Interviewer: What chemical problem does this site on YoeB, a putative mRNA interferase, pose for an antibody?

Designer: Its helices and strands mix hydrophobic side chains with lysines and acids, so a binder must cover nonpolar surface without stranding charges. All structures and binding outcomes here are computed, not measured.

Interviewer: The target sequence is: MMIETDKESEEYTFEYTKKYASDIVLHKKSGQKKLLDKIASFLEELSQHPITGTGQVEPLKGYSERNVYSRRIDKKHRLIYEVFEDKKRVALLSAYGHYDE

The starting antibody Fv is: VH: EVQLVESGGVVVQPGGSLRLSCAASGFTFSRYDMSWVRQAPGKGLEWVSLIRRDDGSTYYADSVKGRFTISRDNSKNSLYLQMSSLRAEDTALYYCASARQITLLPFSYALDVWGKGTTVTVSS VL: DIQMTQSPSSLSASVGDRVTITCQASQVDDNSLNWYQQKPGKAPKLLIYDDWRLRTGVPSRFSGSGSGTDFTFTISSLQPEDIATYYCQQSLNYLLTFGPGTKVDIK

Computed backbone of the complex, before any changes:
Amino acid sequence: MMIETDKESEEYTFEYTKKYASDIVLHKKSGQKKLLDKIASFLEELSQHPITGTGQVEPLKGYSERNVYSRRIDKKHRLIYEVFEDKKRVALLSAYGHYDE
Amino acid sequence: EVQLVESGGVVVQPGGSLRLSCAASGFTFSRYDMSWVRQAPGKGLEWVSLIRRDDGSTYYADSVKGRFTISRDNSKNSLYLQMSSLRAEDTALYYCASARQITLLPFSYALDVWGKGTTVTVSS
Amino acid sequence: DIQMTQSPSSLSASVGDRVTITCQASQVDDNSLNWYQQKPGKAPKLLIYDDWRLRTGVPSRFSGSGSGTDFTFTISSLQPEDIATYYCQQSLNYLLTFGPGTKVDIK
């Protein structure tokens, strides 16, 4: 029957930073469809449960006062995001490169 | 099961006012942005307005700005379009649609669930 | 506002033919483009979002491609049930714009 449905509630909204948006454009220009599909699946999870799920979710060191996490896109790239639980928002910080800093 | 049902379309004179309603069922209405789209007889789709779920921000096509007001009542699972200063060119079938931000980039919407529409005729 | 054009405005093809529709935006915004099908007397239906991604349940004969200002929608093998008008749609800063539509008929 249907594998996915539109009936799932979204709970978190996204804040798209300029850095994240430019990273997505770079991946589009590089023809990275599998990578972009992976990021899309992460956003679906982030809208419902931002600190659990696929991609080896890890809180980032060096952001001790901020709730910043990473998910592994592939060996070169990570999705970096910050969770604002009080506002039910996820800020998408970057999607290019591999760094904790 | 997921359903949007528009109502309130009637014949109205130019310069008149009309309020359209859209009743939502089968999903959590408050979690979706909502939009109105219209289609004049024999013509294409024309986006009219959108209202955000989180902060209630509203956006309008230039053709209706200042004359139409979109609003929502989450407690009633309902979307509204208050139309005023109606003109002949506002004659159309008006659809209610749920808008999803399902893209990788900001400010992009796809209109996922659609109602069957309600007809507004502006005629003297 | 983004202005959008579609080509052709209408077409007729045989069952099994490959059908191609183009959509052009007046400016580059790197945002996503969506495609809708509207059968006569029915509400529109979302087929493709994010340029190439098929909505769940949409047959694989439908596809989308393109970037920047130029986008293409393809039906790889036209079926009788594909008689409809097809619309592209883009959004910029929460404002949505539809293309004028392409009517597809069977010969």

How do we name residues?

Designer: Numbering runs sequentially along each chain. Antibody residues carry VH or VL; the others are the target's. Each mutant is built on, and compared with, the incumbent, the best design so far.

Interviewer: What happens with VH tyrosine 32 to tryptophan in CDR-H1, plus VH leucine 104 to phenylalanine in CDR-H3?

Designer: The pair is predicted to diminish binding. Originally, VH Tyr32 has no stable contact, while VH Leu104 lies against Ile24, Leu36, Ile39 and Ala40 and makes a backbone hydrogen bond with Tyr20. The mutant cannot be placed reliably, so crowding by either larger ring is only a guess.

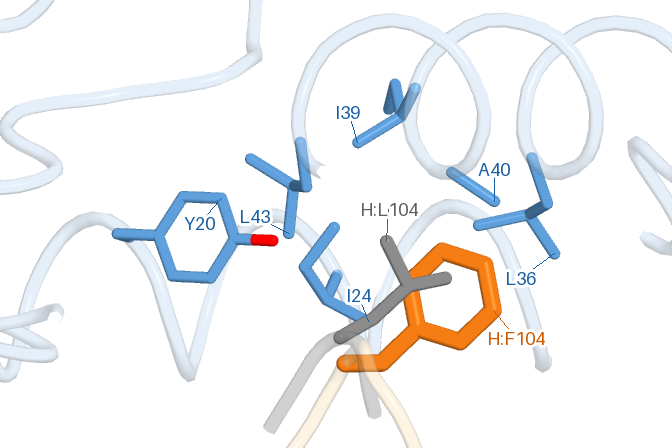
VH leucine 104 to phenylalanine near Tyr20, Ile24 and Leu36, with the old side chain gray, the new orange and target residues blue. Throughout, dashed lines are the polar contacts of just the one model drawn; the text goes by what most predictions agree on, which may be fewer bonds.

Interviewer: And VH threonine 103 to leucine, in CDR-H3?

Designer: This is predicted to boost binding greatly, and becomes the incumbent. Threonine offers only a backbone hydrogen bond with Tyr16. Leucine keeps it and, as the pose shifts, reaches Phe14, Leu43 and Glu44, probably burying nonpolar surface that threonine leaves uncovered.

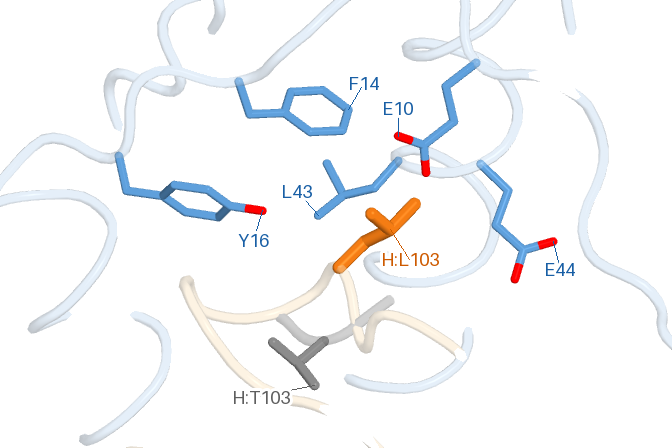
VH threonine 103 to leucine, with Phe14, Tyr16, Leu43 and Glu44.

Interviewer: What about VH leucine 104 to threonine with VH leucine 105 to valine?

Designer: Together they are predicted to boost binding, and both are kept. VH Thr104 retains the Tyr20 bond but trades Ile24, Leu36 and Ile39 for Ala40. VH Val105 leaves Ala21 and Ile24 and only grazes Tyr16 and Lys28. Lost contacts hardly explain a gain; perhaps smaller side chains let the loop settle into the shifted pose.

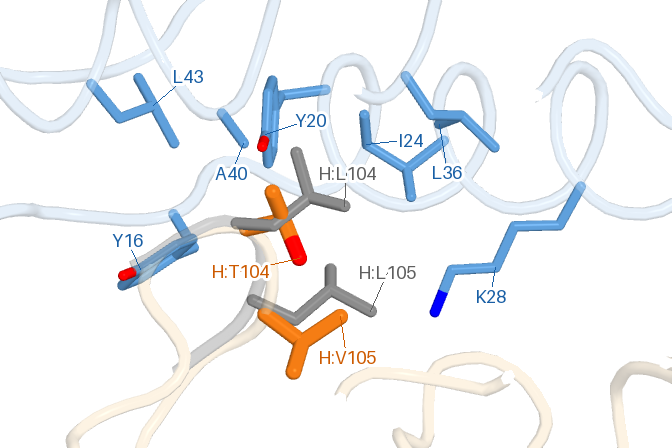
VH leucine 104 to threonine and leucine 105 to valine, with Tyr20, Ile24 and Ala40.

Interviewer: How does VH arginine 53 to asparagine, in CDR-H2, fare with VH threonine 104 to valine?

Designer: Predicted binding diminishes. The arginine's salt bridge to Glu11 disappears, with nothing in its place. VH Val104 keeps the Tyr20 bond and Ala40, adding Ile24 and Ile39, and the pose moves. Losing either the charge or the hydroxyl could be responsible.

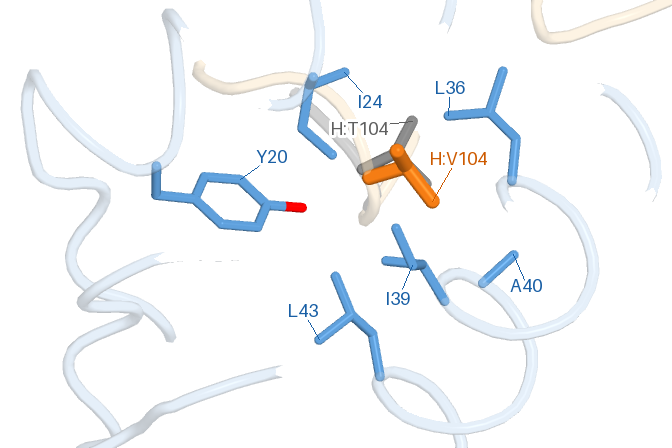
VH threonine 104 to valine, with Ile24, Ile39 and Ala40.

Interviewer: And VH valine 105 to leucine, alone?

Designer: That reversal is predicted to diminish binding, although leucine regains Ile24 where valine merely brushes the target. So valine itself helps alongside VH Thr104, possibly because its short, branched side chain suits the loop's shape.

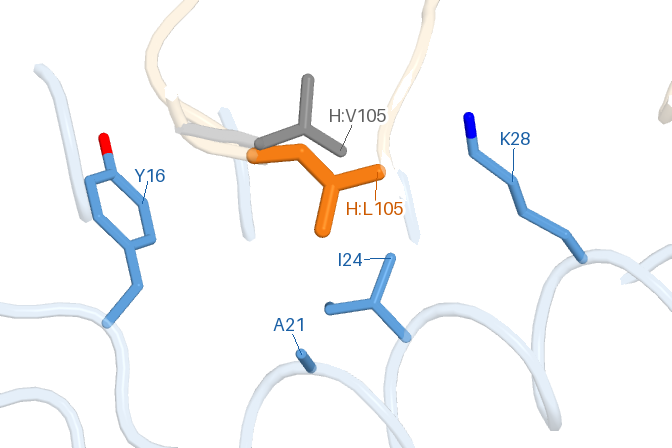
VH valine 105 to leucine, with Tyr16, Ile24 and Lys28.

Interviewer: What does VL tryptophan 52 to tyrosine do in CDR-L2?

Designer: Predicted binding is essentially unchanged, so tryptophan stays. Both rings rest against Lys33 and Leu36. Tyrosine also touches and hydrogen bonds to Asp37, but that may merely replace a bond to water.

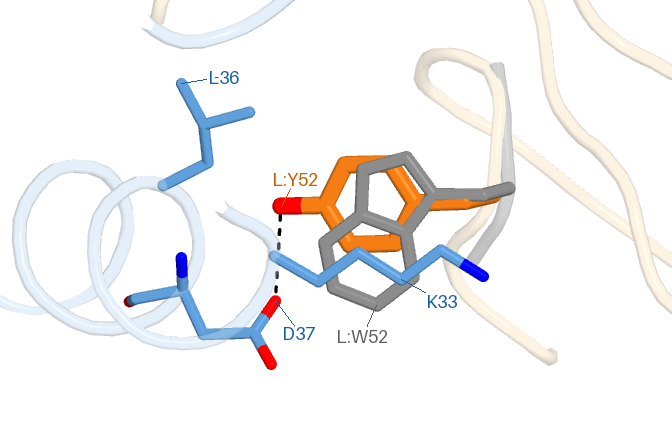
VL tryptophan 52 to tyrosine, with Lys33, Leu36 and Asp37.

Interviewer: Take VL aspartate 30 to leucine, in CDR-L1, with VL arginine 53 to lysine, in CDR-L2.

Designer: This mutant is predicted to boost binding and takes over as incumbent. Aspartate skims Ala21 and Val25, whereas leucine nestles against both, plus Ile24 and Lys28. VL Lys53 preserves the salt bridge to Asp37, and VH Thr104 gains Ile39 and Leu43. Replacing a charge beside a greasy helix face is the likelier cause, though neither substitution is isolated.

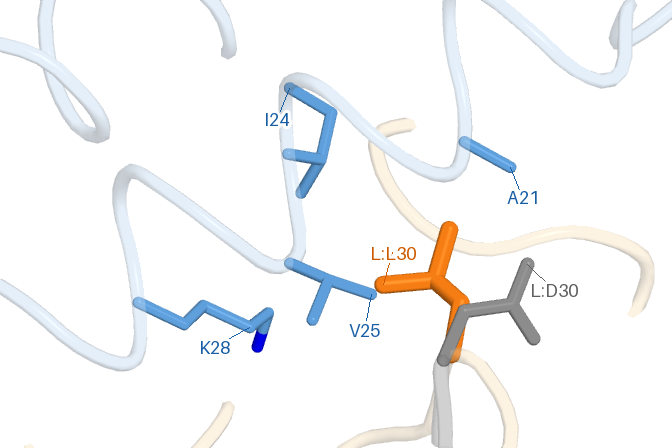
VL aspartate 30 to leucine, with Ala21, Ile24, Val25 and Lys28.

Interviewer: And VL tyrosine 49 to valine, in the framework?

Designer: It leaves predicted binding about level and is not kept. Neither residue holds a lasting target contact.

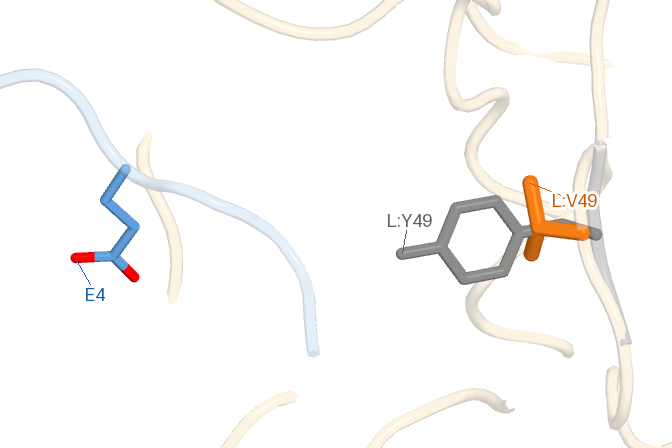
VL tyrosine 49 to valine, with Glu4.

Interviewer: What about VH arginine 53 to tyrosine with VL arginine 55 to glutamine, in CDR-L2?

Designer: No appreciable change in binding is predicted, so the incumbent stands. Tyrosine replaces the Glu11 salt bridge with a hydrogen bond and packing, while VH Arg31 pairs with that glutamate, which may compensate. VL position 55 engages nothing either way.

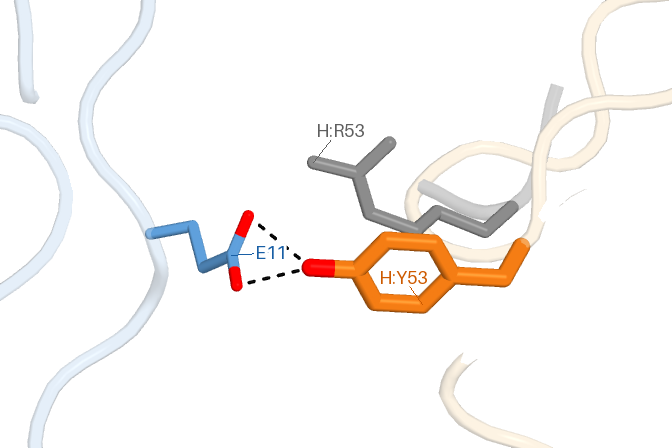
VH arginine 53 to tyrosine, with Glu11.

Interviewer: How about VL asparagine 31 to phenylalanine, in CDR-L1?

Designer: It is predicted to diminish binding. The backbone hydrogen bond with Lys28 survives and the ring reaches Ala21 and Val25, but VL Leu30 loses both, along with Ile24. The pose shifts, and new contacts, including a salt bridge from VL Asp29 to Lys29, apparently fail to repay displacing the leucine.

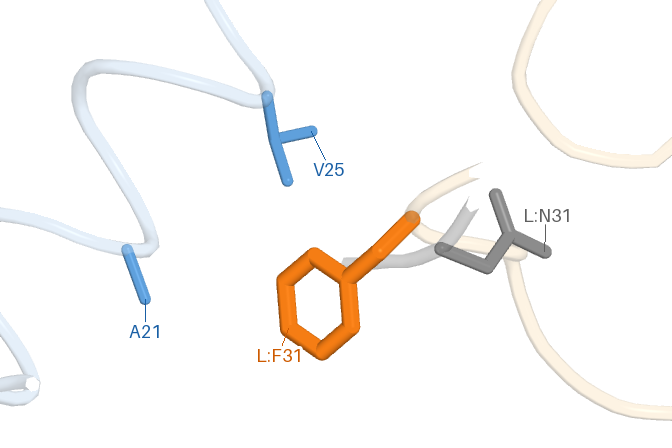
VL asparagine 31 to phenylalanine, with Ala21 and Val25.

Interviewer: And VH serine 98 to arginine with VH threonine 104 to proline, both in CDR-H3?

Designer: The prediction is diminished binding. Arginine just reaches Asp6, where serine has no partner. Proline keeps the Tyr20 bond and exchanges Leu43 for Ile24 and Leu36. In the altered pose, CDR-H1 gains hydrogen bonds, but VH Leu103 loses Glu44 and its Tyr16 bond, and VL Leu30 loses Ile24. Either substitution might distort the loop.

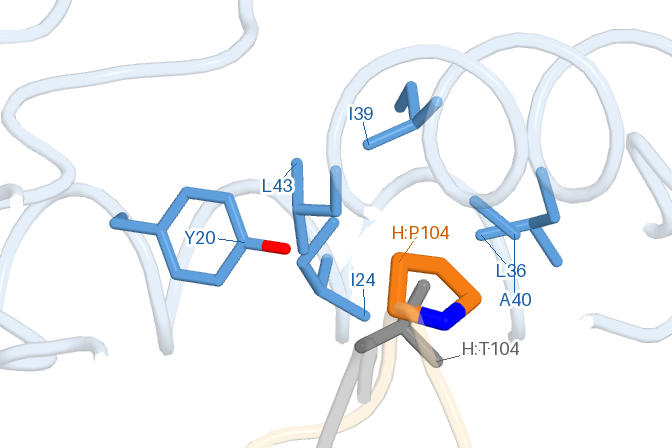
VH threonine 104 to proline, with Tyr20, Ile24, Leu36 and Leu43.

Interviewer: What comes of VH threonine 104 to glutamate with VL threonine 56 to tyrosine, in CDR-L2?

Designer: These are predicted to diminish binding. Glutamate holds the Tyr20 bond and Ala40 but gives up Ile39 and Leu43, while VL position 56 stays unengaged. VH Phe107 gains Tyr16, and VL Ser67 loses Lys28. A charge in this nonpolar spot is the plausible, unproven cost.

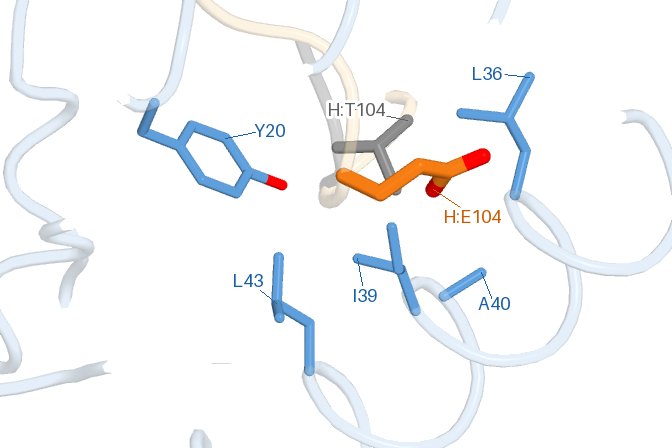
VH threonine 104 to glutamate, with Ile39, Ala40 and Leu43.

Interviewer: And VL arginine 55 to isoleucine?

Designer: Binding is predicted to hold steady, and arginine remains. Neither side chain makes a persistent contact with the target.

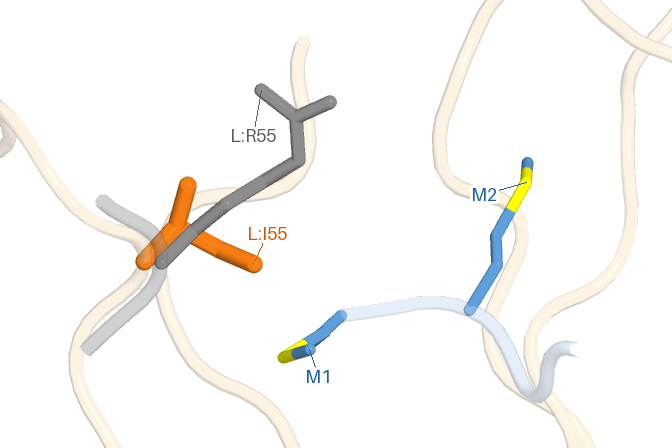
VL arginine 55 to isoleucine, with Met1 and Met2.

Interviewer: What about VL asparagine 31 to aspartate?

Designer: Predicted binding hardly moves, so asparagine stays. The Lys28 hydrogen bond uses backbone and persists, and the similarly sized aspartate finds no salt bridge.

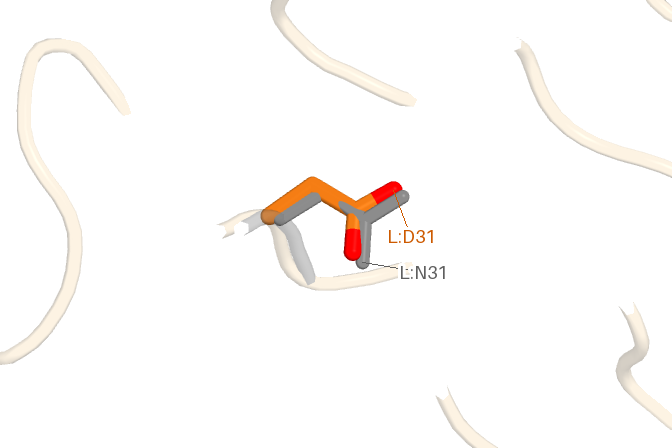
VL asparagine 31 to aspartate, with no target residue close enough to draw.

Interviewer: Consider VH arginine 100 to lysine with VH aspartate 112 to methionine, in CDR-H3.

Designer: The pair is predicted to leave binding much the same, and is dropped. Neither original residue engages the target, nor does methionine. Lysine gains a salt bridge to Glu44, but the cost of shedding water may offset it.

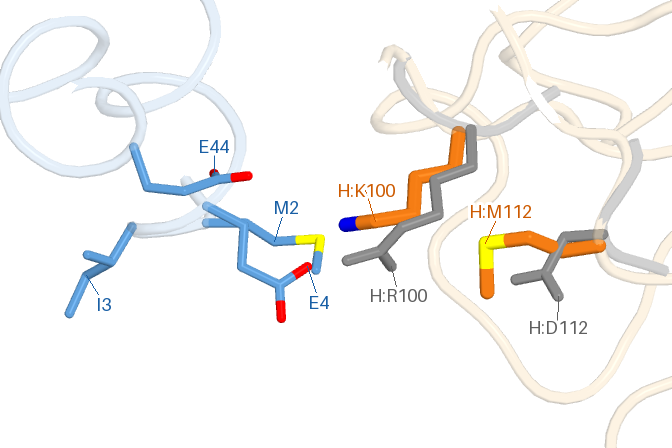
VH arginine 100 to lysine and aspartate 112 to methionine, with Met2, Glu4 and Glu44.

Interviewer: And VH serine 98 to glycine with VL tyrosine 49 to valine?

Designer: The incumbent stays, with predicted binding about equal. Both positions lack steady target contacts before and after.

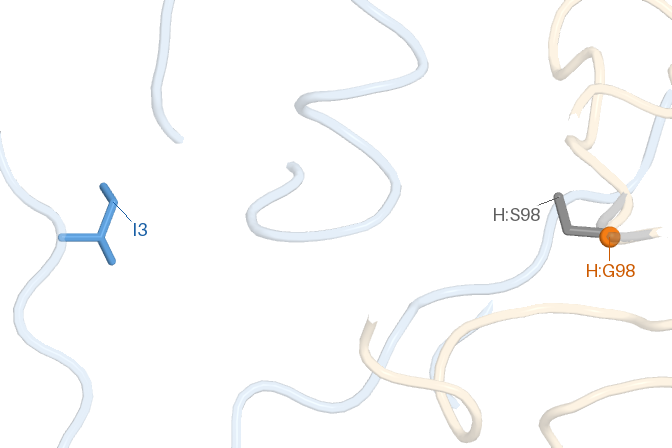
VH serine 98 to glycine, with Ile3.

Interviewer: How does VH leucine 103 to proline fare?

Designer: Proline is predicted to diminish binding. It keeps Leu43 and the Tyr16 bond and adds Ala40, but loses Phe14 and Glu44. Like threonine, it seems too short to span this patch.

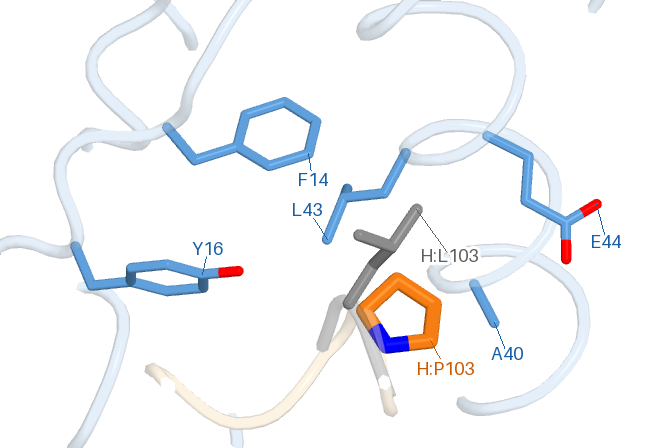
VH leucine 103 to proline, with Phe14, Ala40, Leu43 and Glu44.

Interviewer: Which design comes out best?

Designer: The one carrying VH Leu103, Thr104 and Val105 with VL Leu30 and Lys53. It is predicted to boost binding greatly over the start, with a confidently modelled interface.

Its sequence is: VH: EVQLVESGGVVVQPGGSLRLSCAASGFTFSRYDMSWVRQAPGKGLEWVSLIRRDDGSTYYADSVKGRFTISRDNSKNSLYLQMSSLRAEDTALYYCASARQILTVPFSYALDVWGKGTTVTVSS VL: DIQMTQSPSSLSASVGDRVTITCQASQVDLNSLNWYQQKPGKAPKLLIYDDWKLRTGVPSRFSGSGSGTDFTFTISSLQPEDIATYYCQQSLNYLLTFGPGTKVDIK

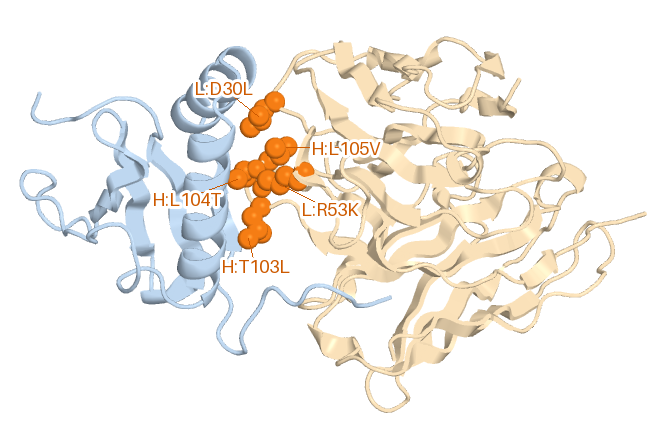
The whole final complex, with the target pale blue, the antibody pale orange and side chains that differ from the start as orange spheres.

Interviewer: So what does this target want from a binder?

Designer: The predictions favor leucine at VH 103, reaching Phe14 and Leu43, and, less certainly, leucine at VL 30, covering Ala21, Ile24 and Val25. Between them, they favor compact VH Thr104 and Val105, although position 104 never changes alone. Backbone hydrogen bonds with Tyr16, Tyr20 and Lys28 help hold the loops, and VH Pro106 rests on Tyr16.

Around that core, the favored design matches charges: VL Asp50 and Asp51 with Lys28, VL Lys53 with Asp37, and VH Arg53 with Glu11, where tyrosine also seems tolerated. Either tryptophan or tyrosine serves at VL 52, beside Lys33.

The predictions argue against shortening VH 103, restoring leucine at VH 105 or placing a bulky ring at VL 31, and more tentatively against charge, proline or an aromatic ring at VH 104. Extra contacts alone promise little, especially when they displace a well-seated neighbor.